A histidine on an exposed helix marked the site on our target, an antibiotic biosynthesis monooxygenase from an unclassified Prevotella. Our binder was a nanobody, numbered sequentially along its chain. Every structure and outcome here came from computation, and none from a binding experiment.

The target sequence: MIRLNCFFTLADEEKKKAFVSLAQELVEKSRTDAGCIAYDILFSCTNPLAGMICETWQDQASLDLHAHAEHFTRLVPQIKALTVEGMKRDDFLF

The starting nanobody: EVQLQESGGGLVQAGGSLRLSCAASGSFFRTYSAGWYRQAPGKQREVVAVIKSDGSPAYVDSVKGRFTISRDNAKNTVYLQMNSLKPEDTAVYYCNVLNKRVDYTIEWGKGTLVTVSS

Co-folded model of the target and the binder:
């Protein structure tokens, strides 16, 4: 299985409001992708503008297909554009 | 910019084969992950197969063992070999690519129609 932790920071509360709207749809639709075991977006309790997308995928093929899904290709570019400097992704095999 | 042109669709009998081609323009093709997608009437466009820049493929379960995705980086071309075609494979087929920045600046093309008769 593969665990992804994708860290991000938002510039202000206006950006966070827009981010959360897009993120709710991304989470809902990504949870229905084949091989998705877990998918959520979390905010830091000590920095409310910082957060993490946490994902667990059955295998690399499932993750590769997810990266081409309609909701991914439509929503992820908009979400990244709201972040200060994109996302830092840490991959874990287990 | 990368521009895409799909071709190779047509009418075939069930059990038949088709080879789809996706010609890409632009100097960045080698670094892109590529995918084939399809849209049946009244349904959303769905991913069918993907191939990473290193040639590693992945397939949805409904086509695994019947379809083969491949790429030719020298010709900037992605292929979909479709064997053992079924009527449920009837759709408009599209290709697209993901750049390294996950920036989907490429508009969807017209696609290529595949019709599989029973």
């Amino acid at each position: 299985m593969i665990r992804l932790n994708c860290f991000f920071t938002l510039a202000d509360e206006e950006k966070k409001k827009a981010f959360v709207s897009l993120a709710q749809e991304l989470v809902e639709k990504s949870r229905t992708d084949a091989g998705c075991i877990a998918y959520d977006i979390l905010f830091s309790c000590t920095n409310p503008l910082a957060g993490m997308i946490c994902e667990t995928w059955q295998d690399q093929a499932s993750l590769d297909l997810h990266a081409h899904a309609e909701h991914f290709t439509r929503l992820v570019p908009q979400i990244k554009a709201l972040t200060v400097e994109g996302m830092k992704r840490d991959d874990f095999l287990f | 910019e990368v521009q895409l042109q799909e071709s190779g669709g047509g009418l075939v009998q069930a059990g038949g084969s088709l080879r789809l081609s996706c010609a890409a323009s632009g100097s960045f093709f080698r670094t892109y992950s590529a995918g084939w997608y399809r849209q049946a009437p009244g349904k959303q466009r769905e991913v069918v197969a993907v191939i990473k820049s290193d040639g590693s493929p992945a397939y949805v379960d409904s086509v695994k063992g019947r379809f083969t995705i491949s790429r030719d980086n020298a010709k900037n071309t992605v292929y979909l070999q479709m064997n053992s075609l079924k009527p449920e494979d009837t759709a408009v087929y599209y290709c697209n690519v993901l750049n390294k920045r996950v920036d989907y600046t490429i508009e969807w093309g017209k696609g290529t129609l595949v019709t599989v008769s029973s």

That histidine, H68, took hydrogen bonds from the nanobody's S33 and Y37 and lay against its V47, V50 and L98. Nearby, the nanobody's K52 formed a salt bridge with target D64, and its A58 rested on target A61 and L65. Each round made swaps in the best nanobody so far, the working design.

## Round 1

K52A+L98F was disfavored by the calculation. K52, in CDR2, had paired with target D64, and L98, in CDR3, had covered target A67 and H68. The variant could not be placed reliably; either the missing charge or the bulkier ring might have been responsible.

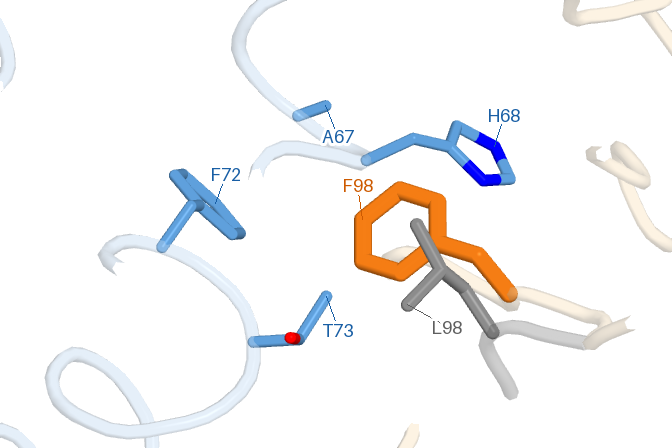
L98F beside target A67, H68, F72 and T73, with the old side chain gray, the new one orange and target residues blue. In every panel, a dashed line is a polar contact in that particular model; some don't hold up in repeat predictions, and the text doesn't count them.

## Round 2

S33G+A34S+Y59Q was predicted to destabilize the complex, leaving its geometry uncertain. Glycine removed the CDR1 hydroxyl that had bonded to target H68, a plausible cost. A34 and Y59 had only grazed target H68 and L65, respectively.

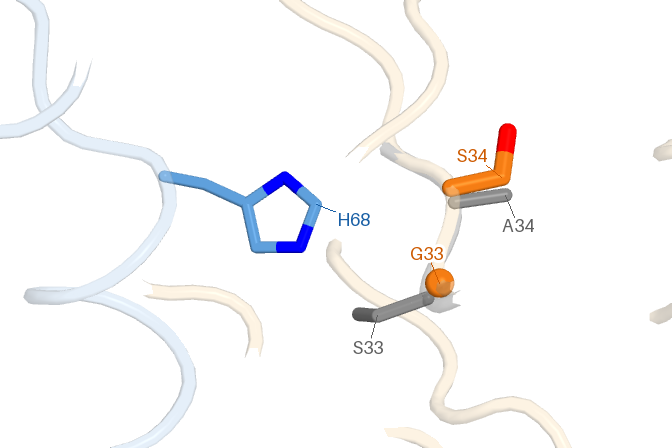
S33G+A34S overlaid on the earlier pose, near target H68.

## Round 3

The calculation disfavored S33P+V102D. Proline could not supply serine's hydrogen bond to target H68, and aspartate put a charge where valine had lain against target F72. With no dependable model, both remained suspects.

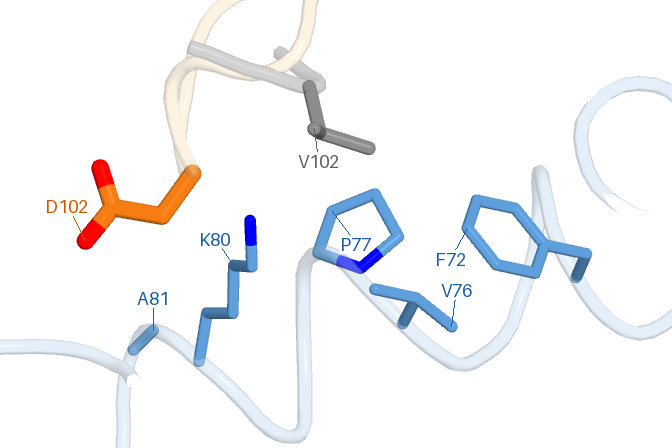
V102D overlaid on the earlier pose, near target F72, V76, P77 and K80.

## Round 4

A34L+L98N+Y104F was also disfavored, and no clear binding mode emerged. Asparagine made the nonpolar contact with target A67 and H68 polar, which may have hurt. But leucine also enlarged position 34, and the ring that had met target T73 lost its hydroxyl.

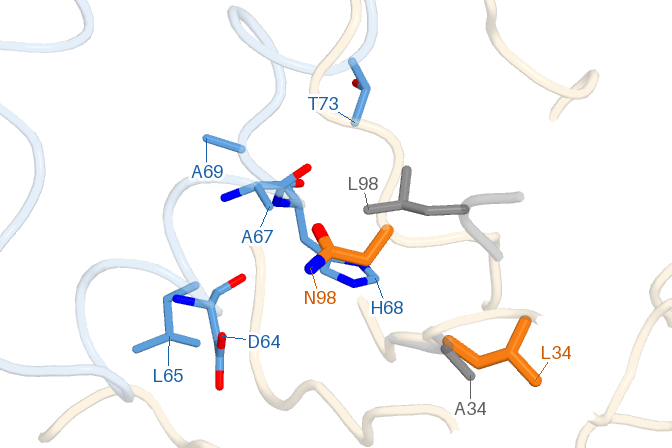
L98N+A34L overlaid on the earlier pose, near target A67, H68 and T73.

## Round 5

A34M+R101I was predicted to destabilize the complex. The original residues had merely brushed target H68 and K80, respectively, and the variant's placement was unreliable, so the contacts offered no explanation.

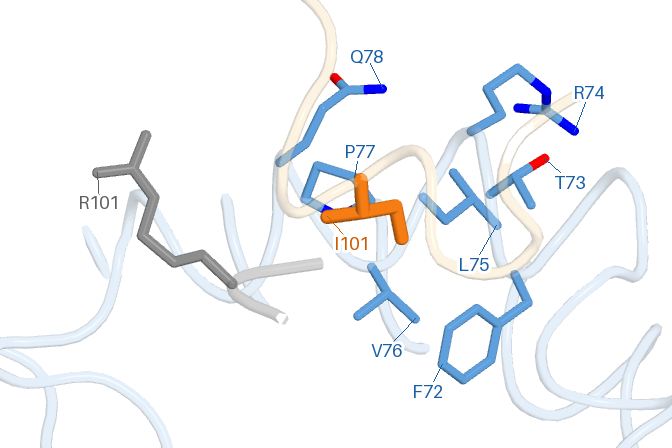
R101I overlaid on the earlier pose, near target F72, V76 and P77.

## Round 6

L98M+N99D+Y104E was favored by the calculation and became the working design. Methionine kept leucine's contact with target H68 and traded A67 for T73. Position 104 let go of T73, and neither new acid had a steady partner.

Elsewhere, the nanobody's D103 took over from V102 against target F72 and formed a salt bridge with K80, while its Y37 gained a hydrogen bond to the H68 backbone. The benefit may have come from this rearrangement, though no single swap could be credited.

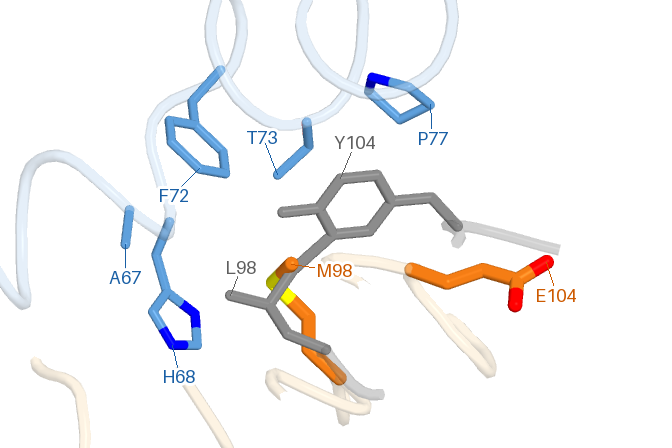
L98M+Y104E beside target A67, H68, F72, T73 and P77.

## Round 7

Y59F+D103S was disfavored by the calculation, with no trustworthy pose. Y59 had been marginal at target L65, whereas D103 had engaged both F72 and K80. Neutral serine could not preserve the salt bridge, making it the likelier culprit.

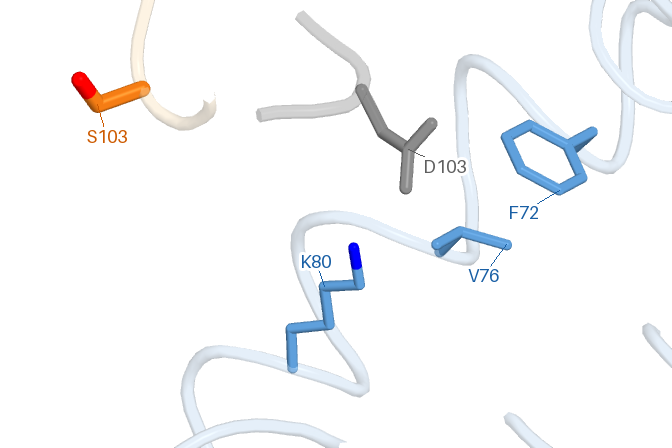
D103S overlaid on the earlier pose, near target F72, V76 and K80.

## Round 8

S33G+G35N+D103A was predicted to destabilize the complex substantially. It removed the hydroxyl bonded to target H68 and the acid paired with K80, and added bulk at position 35, beside the histidine. Any of these might explain why no convincing arrangement was found.

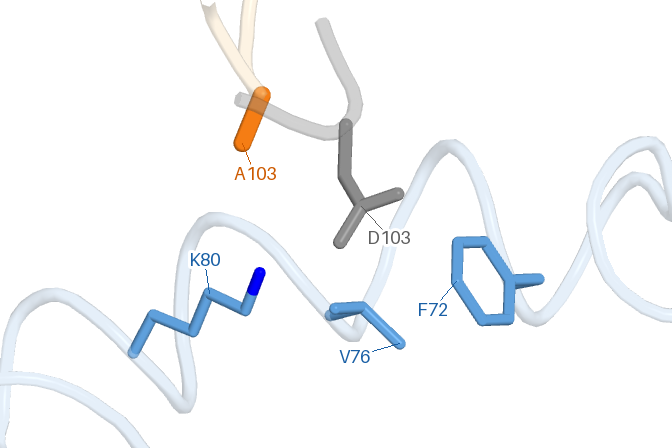
D103A overlaid on the earlier pose, near target F72, V76 and K80.

## Round 9

The calculation strongly disfavored S33T+A34L. Threonine retained a hydroxyl that could in principle bond to target H68, yet the pose became uncertain. Perhaps its extra methyl group, or the larger neighbor at 34, crowded this part of CDR1.

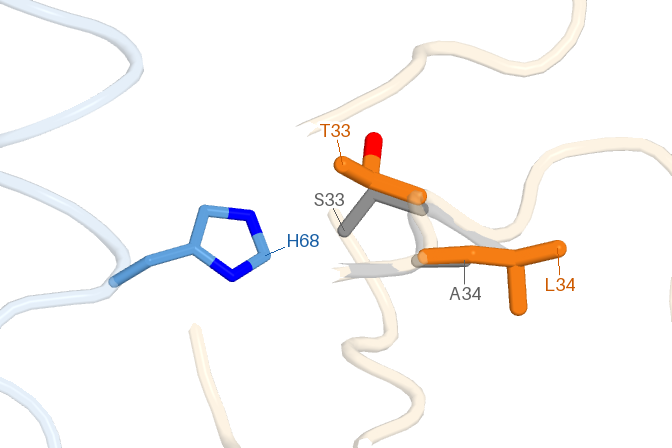
S33T+A34L beside target H68.

## Round 10

G35E+Y59R was heavily disfavored and could not be positioned with confidence. Both swaps put long, charged side chains where contact had been faint, by target H68 and L65. Glutamate may have been hard to accommodate in a space left by glycine.

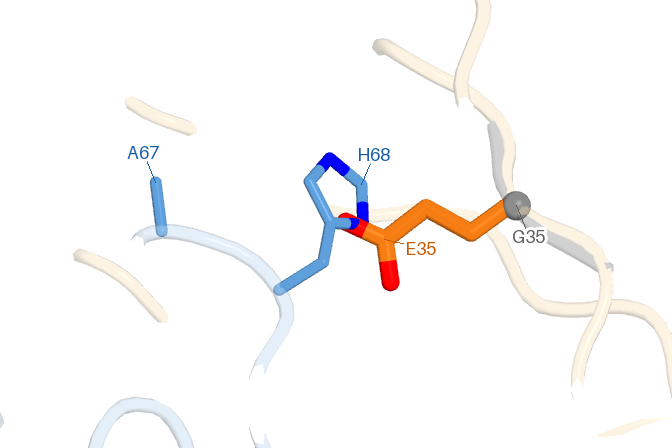
G35E overlaid on the earlier pose, near target A67 and H68.

## Round 11

For A58P+M98F+T105R, the prediction was a large destabilization. A58 had fitted against target A61 and L65, M98 had spanned H68 and T73, and T105 had skimmed T73. No reliable model resulted. As in round 1, a rigid ring at 98 may have fitted poorly.

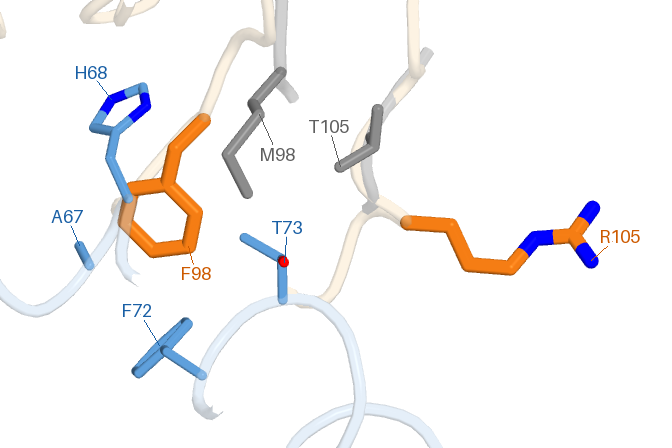
M98F+T105R beside target A67, H68, F72 and T73.

## Round 12

S33T+A58V was strongly disfavored by the calculation, leaving the binding mode unresolved. Both swaps introduced branching into small residues, one facing target H68 and the other A61 and L65. Tight spacing was a reasonable inference, but at which site remained unclear.

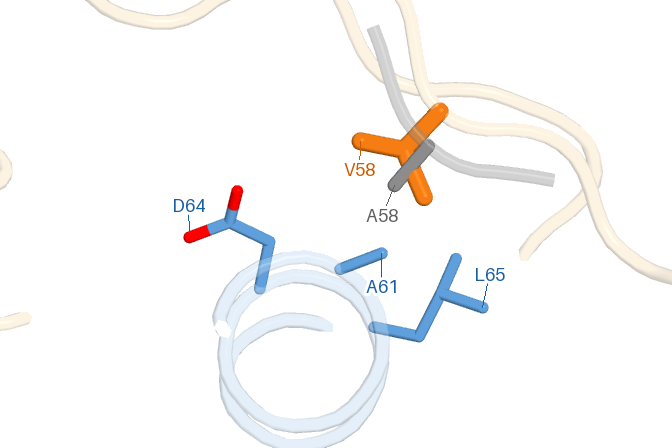
A58V beside target A61, D64 and L65.

## Round 13

S33F+N96M+K100T was predicted to destabilize the complex severely. A large ring replaced the serine bonded to target H68, a possible reason the variant found no secure placement. N96 had lightly touched that histidine, and K100 had grazed it along with A67 and F72.

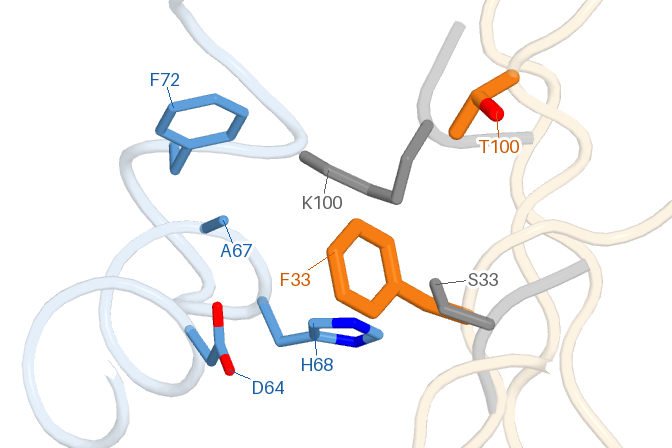
S33F+K100T overlaid on the earlier pose, near target D64, A67, H68 and F72.

## Round 14

The calculation disfavored A34S+Y59Q+D103K by a wide margin, and the pose was doubtful. Lysine reversed the charge that had paired with target K80, inviting repulsion. The other swaps, at peripheral contacts, had also appeared in round 2 and could not be cleared.

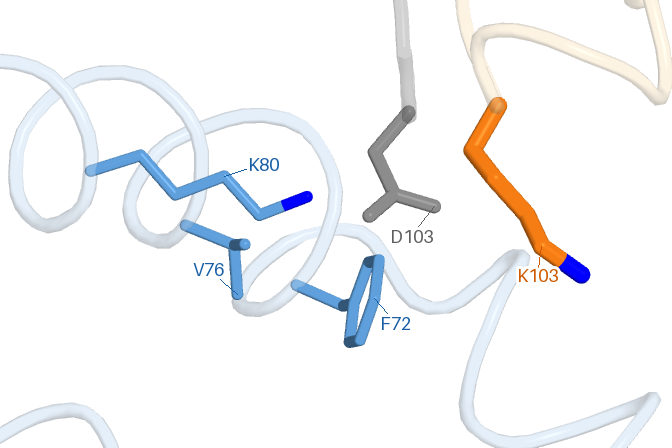
D103K beside target F72, V76 and K80.

## Round 15

K52R+K100R was strongly favored by the calculation and was carried forward. R52 kept the salt bridge to target D64 and also reached Q60. Where K100 had made only glancing contact, R100 paired with D64, lay against A67 and hydrogen-bonded through its backbone to target R89, despite their like charges. Arginine's reach and broad charged tip probably suited the exposed aspartate.

The nanobody's D103 switched its salt bridge from target K80 to R89, its M98 shifted from T73 to A67, and its N96 gained a hydrogen bond to H68.

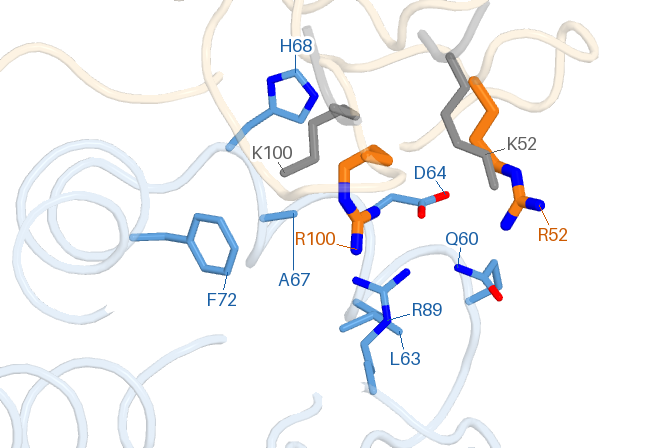
K100R+K52R beside target Q60, D64, A67, H68 and R89.

## Round 16

Y59R+M98L+R100L was predicted to destabilize the complex greatly, with no credible pose. Leucine at 100 could not pair with target D64, a likely loss. The variant also restored the original leucine against target A67 and H68 and placed a charge near L65.

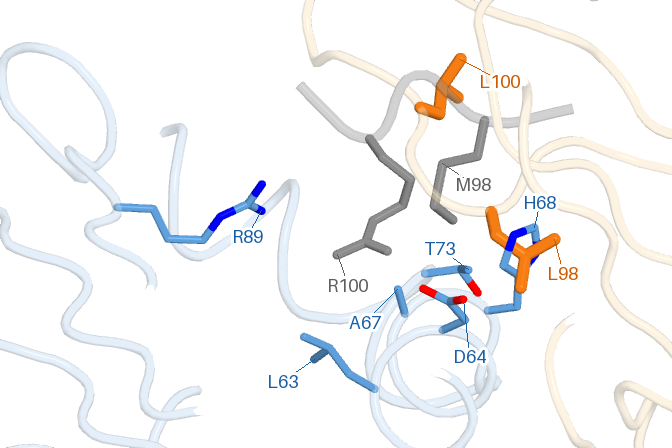
R100L+M98L overlaid on the earlier pose, near target D64, A67, H68 and R89.

## Round 17

D103E+T105L was predicted to stabilize the complex and became the working design. The longer acid stayed against target F72 and paired with K80 instead of R89. Leucine turned a faint touch on T73 into real packing, and the nanobody's E104 met target P77.

Better coverage of that helix apparently outweighed the losses: N96's hydrogen bond to target H68, Y37's bond to the H68 backbone, and M98's contact with A67.

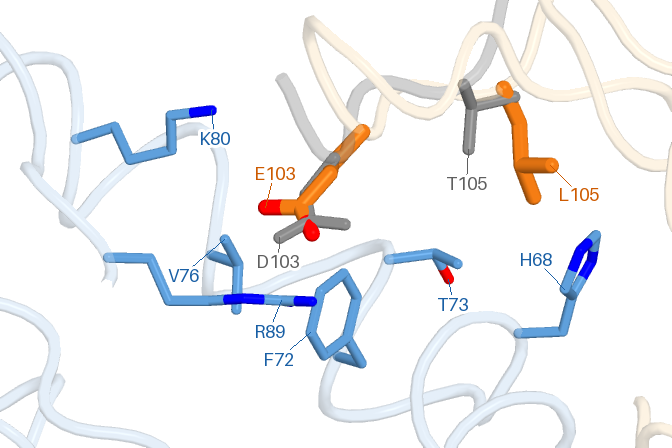
D103E+T105L beside target F72, T73, K80 and R89.

## Round 18

G35S+S56G+I106F was favored by the calculation and was kept. Serine settled against target H68, which glycine had scarcely reached, perhaps filling a gap too small for asparagine or glutamate. Positions 56 and 106 had no steady target contact before or after, though indirect effects were possible. In the framework, Y37 exchanged its other hydrogen bond to H68 for one to that residue's backbone, and Q44 met target E70.

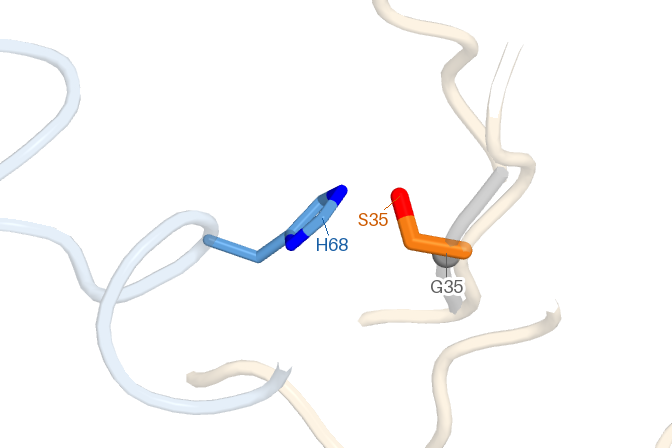
G35S beside target H68.

## What the target wanted

The last working design was the best overall. It had a confidently modelled interface and was strongly favored by the calculation over the starting nanobody.

Its sequence: EVQLQESGGGLVQAGGSLRLSCAASGSFFRTYSASWYRQAPGKQREVVAVIRSDGGPAYVDSVKGRFTISRDNAKNTVYLQMNSLKPEDTAVYYCNVMDRRVEELFEWGKGTLVTVSS

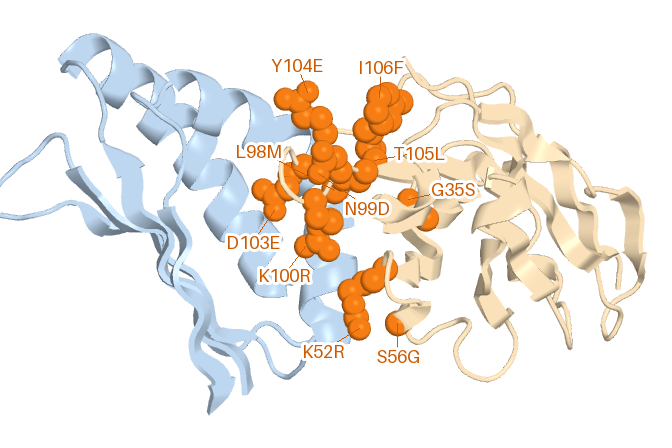
The final complex, with the target pale blue, the nanobody pale orange and side chains that differ from the start as orange spheres.

The predictions favored enclosing target H68 with small serines at nanobody positions 33 and 35, tyrosine at 37 and flexible methionine at 98. Valines at 47 and 50 and alanine at 58 supplied compact nonpolar cover for target L65. On one flank, the calculation preferred arginines at 52 and 100 around target D64. On the other, it preferred an acid at 103, against target F72 and within reach of K80, with leucine at 105 on T73.

Since swaps always came in groups, the warnings applied to combinations. The predictions argued against variants that replaced S33, altered A34 or Y59, enlarged A58, or put asparagine or glutamate at 35 or phenylalanine at 98. They also disfavored those that removed the positive charge at 52 or 100, or the negative charge at 103.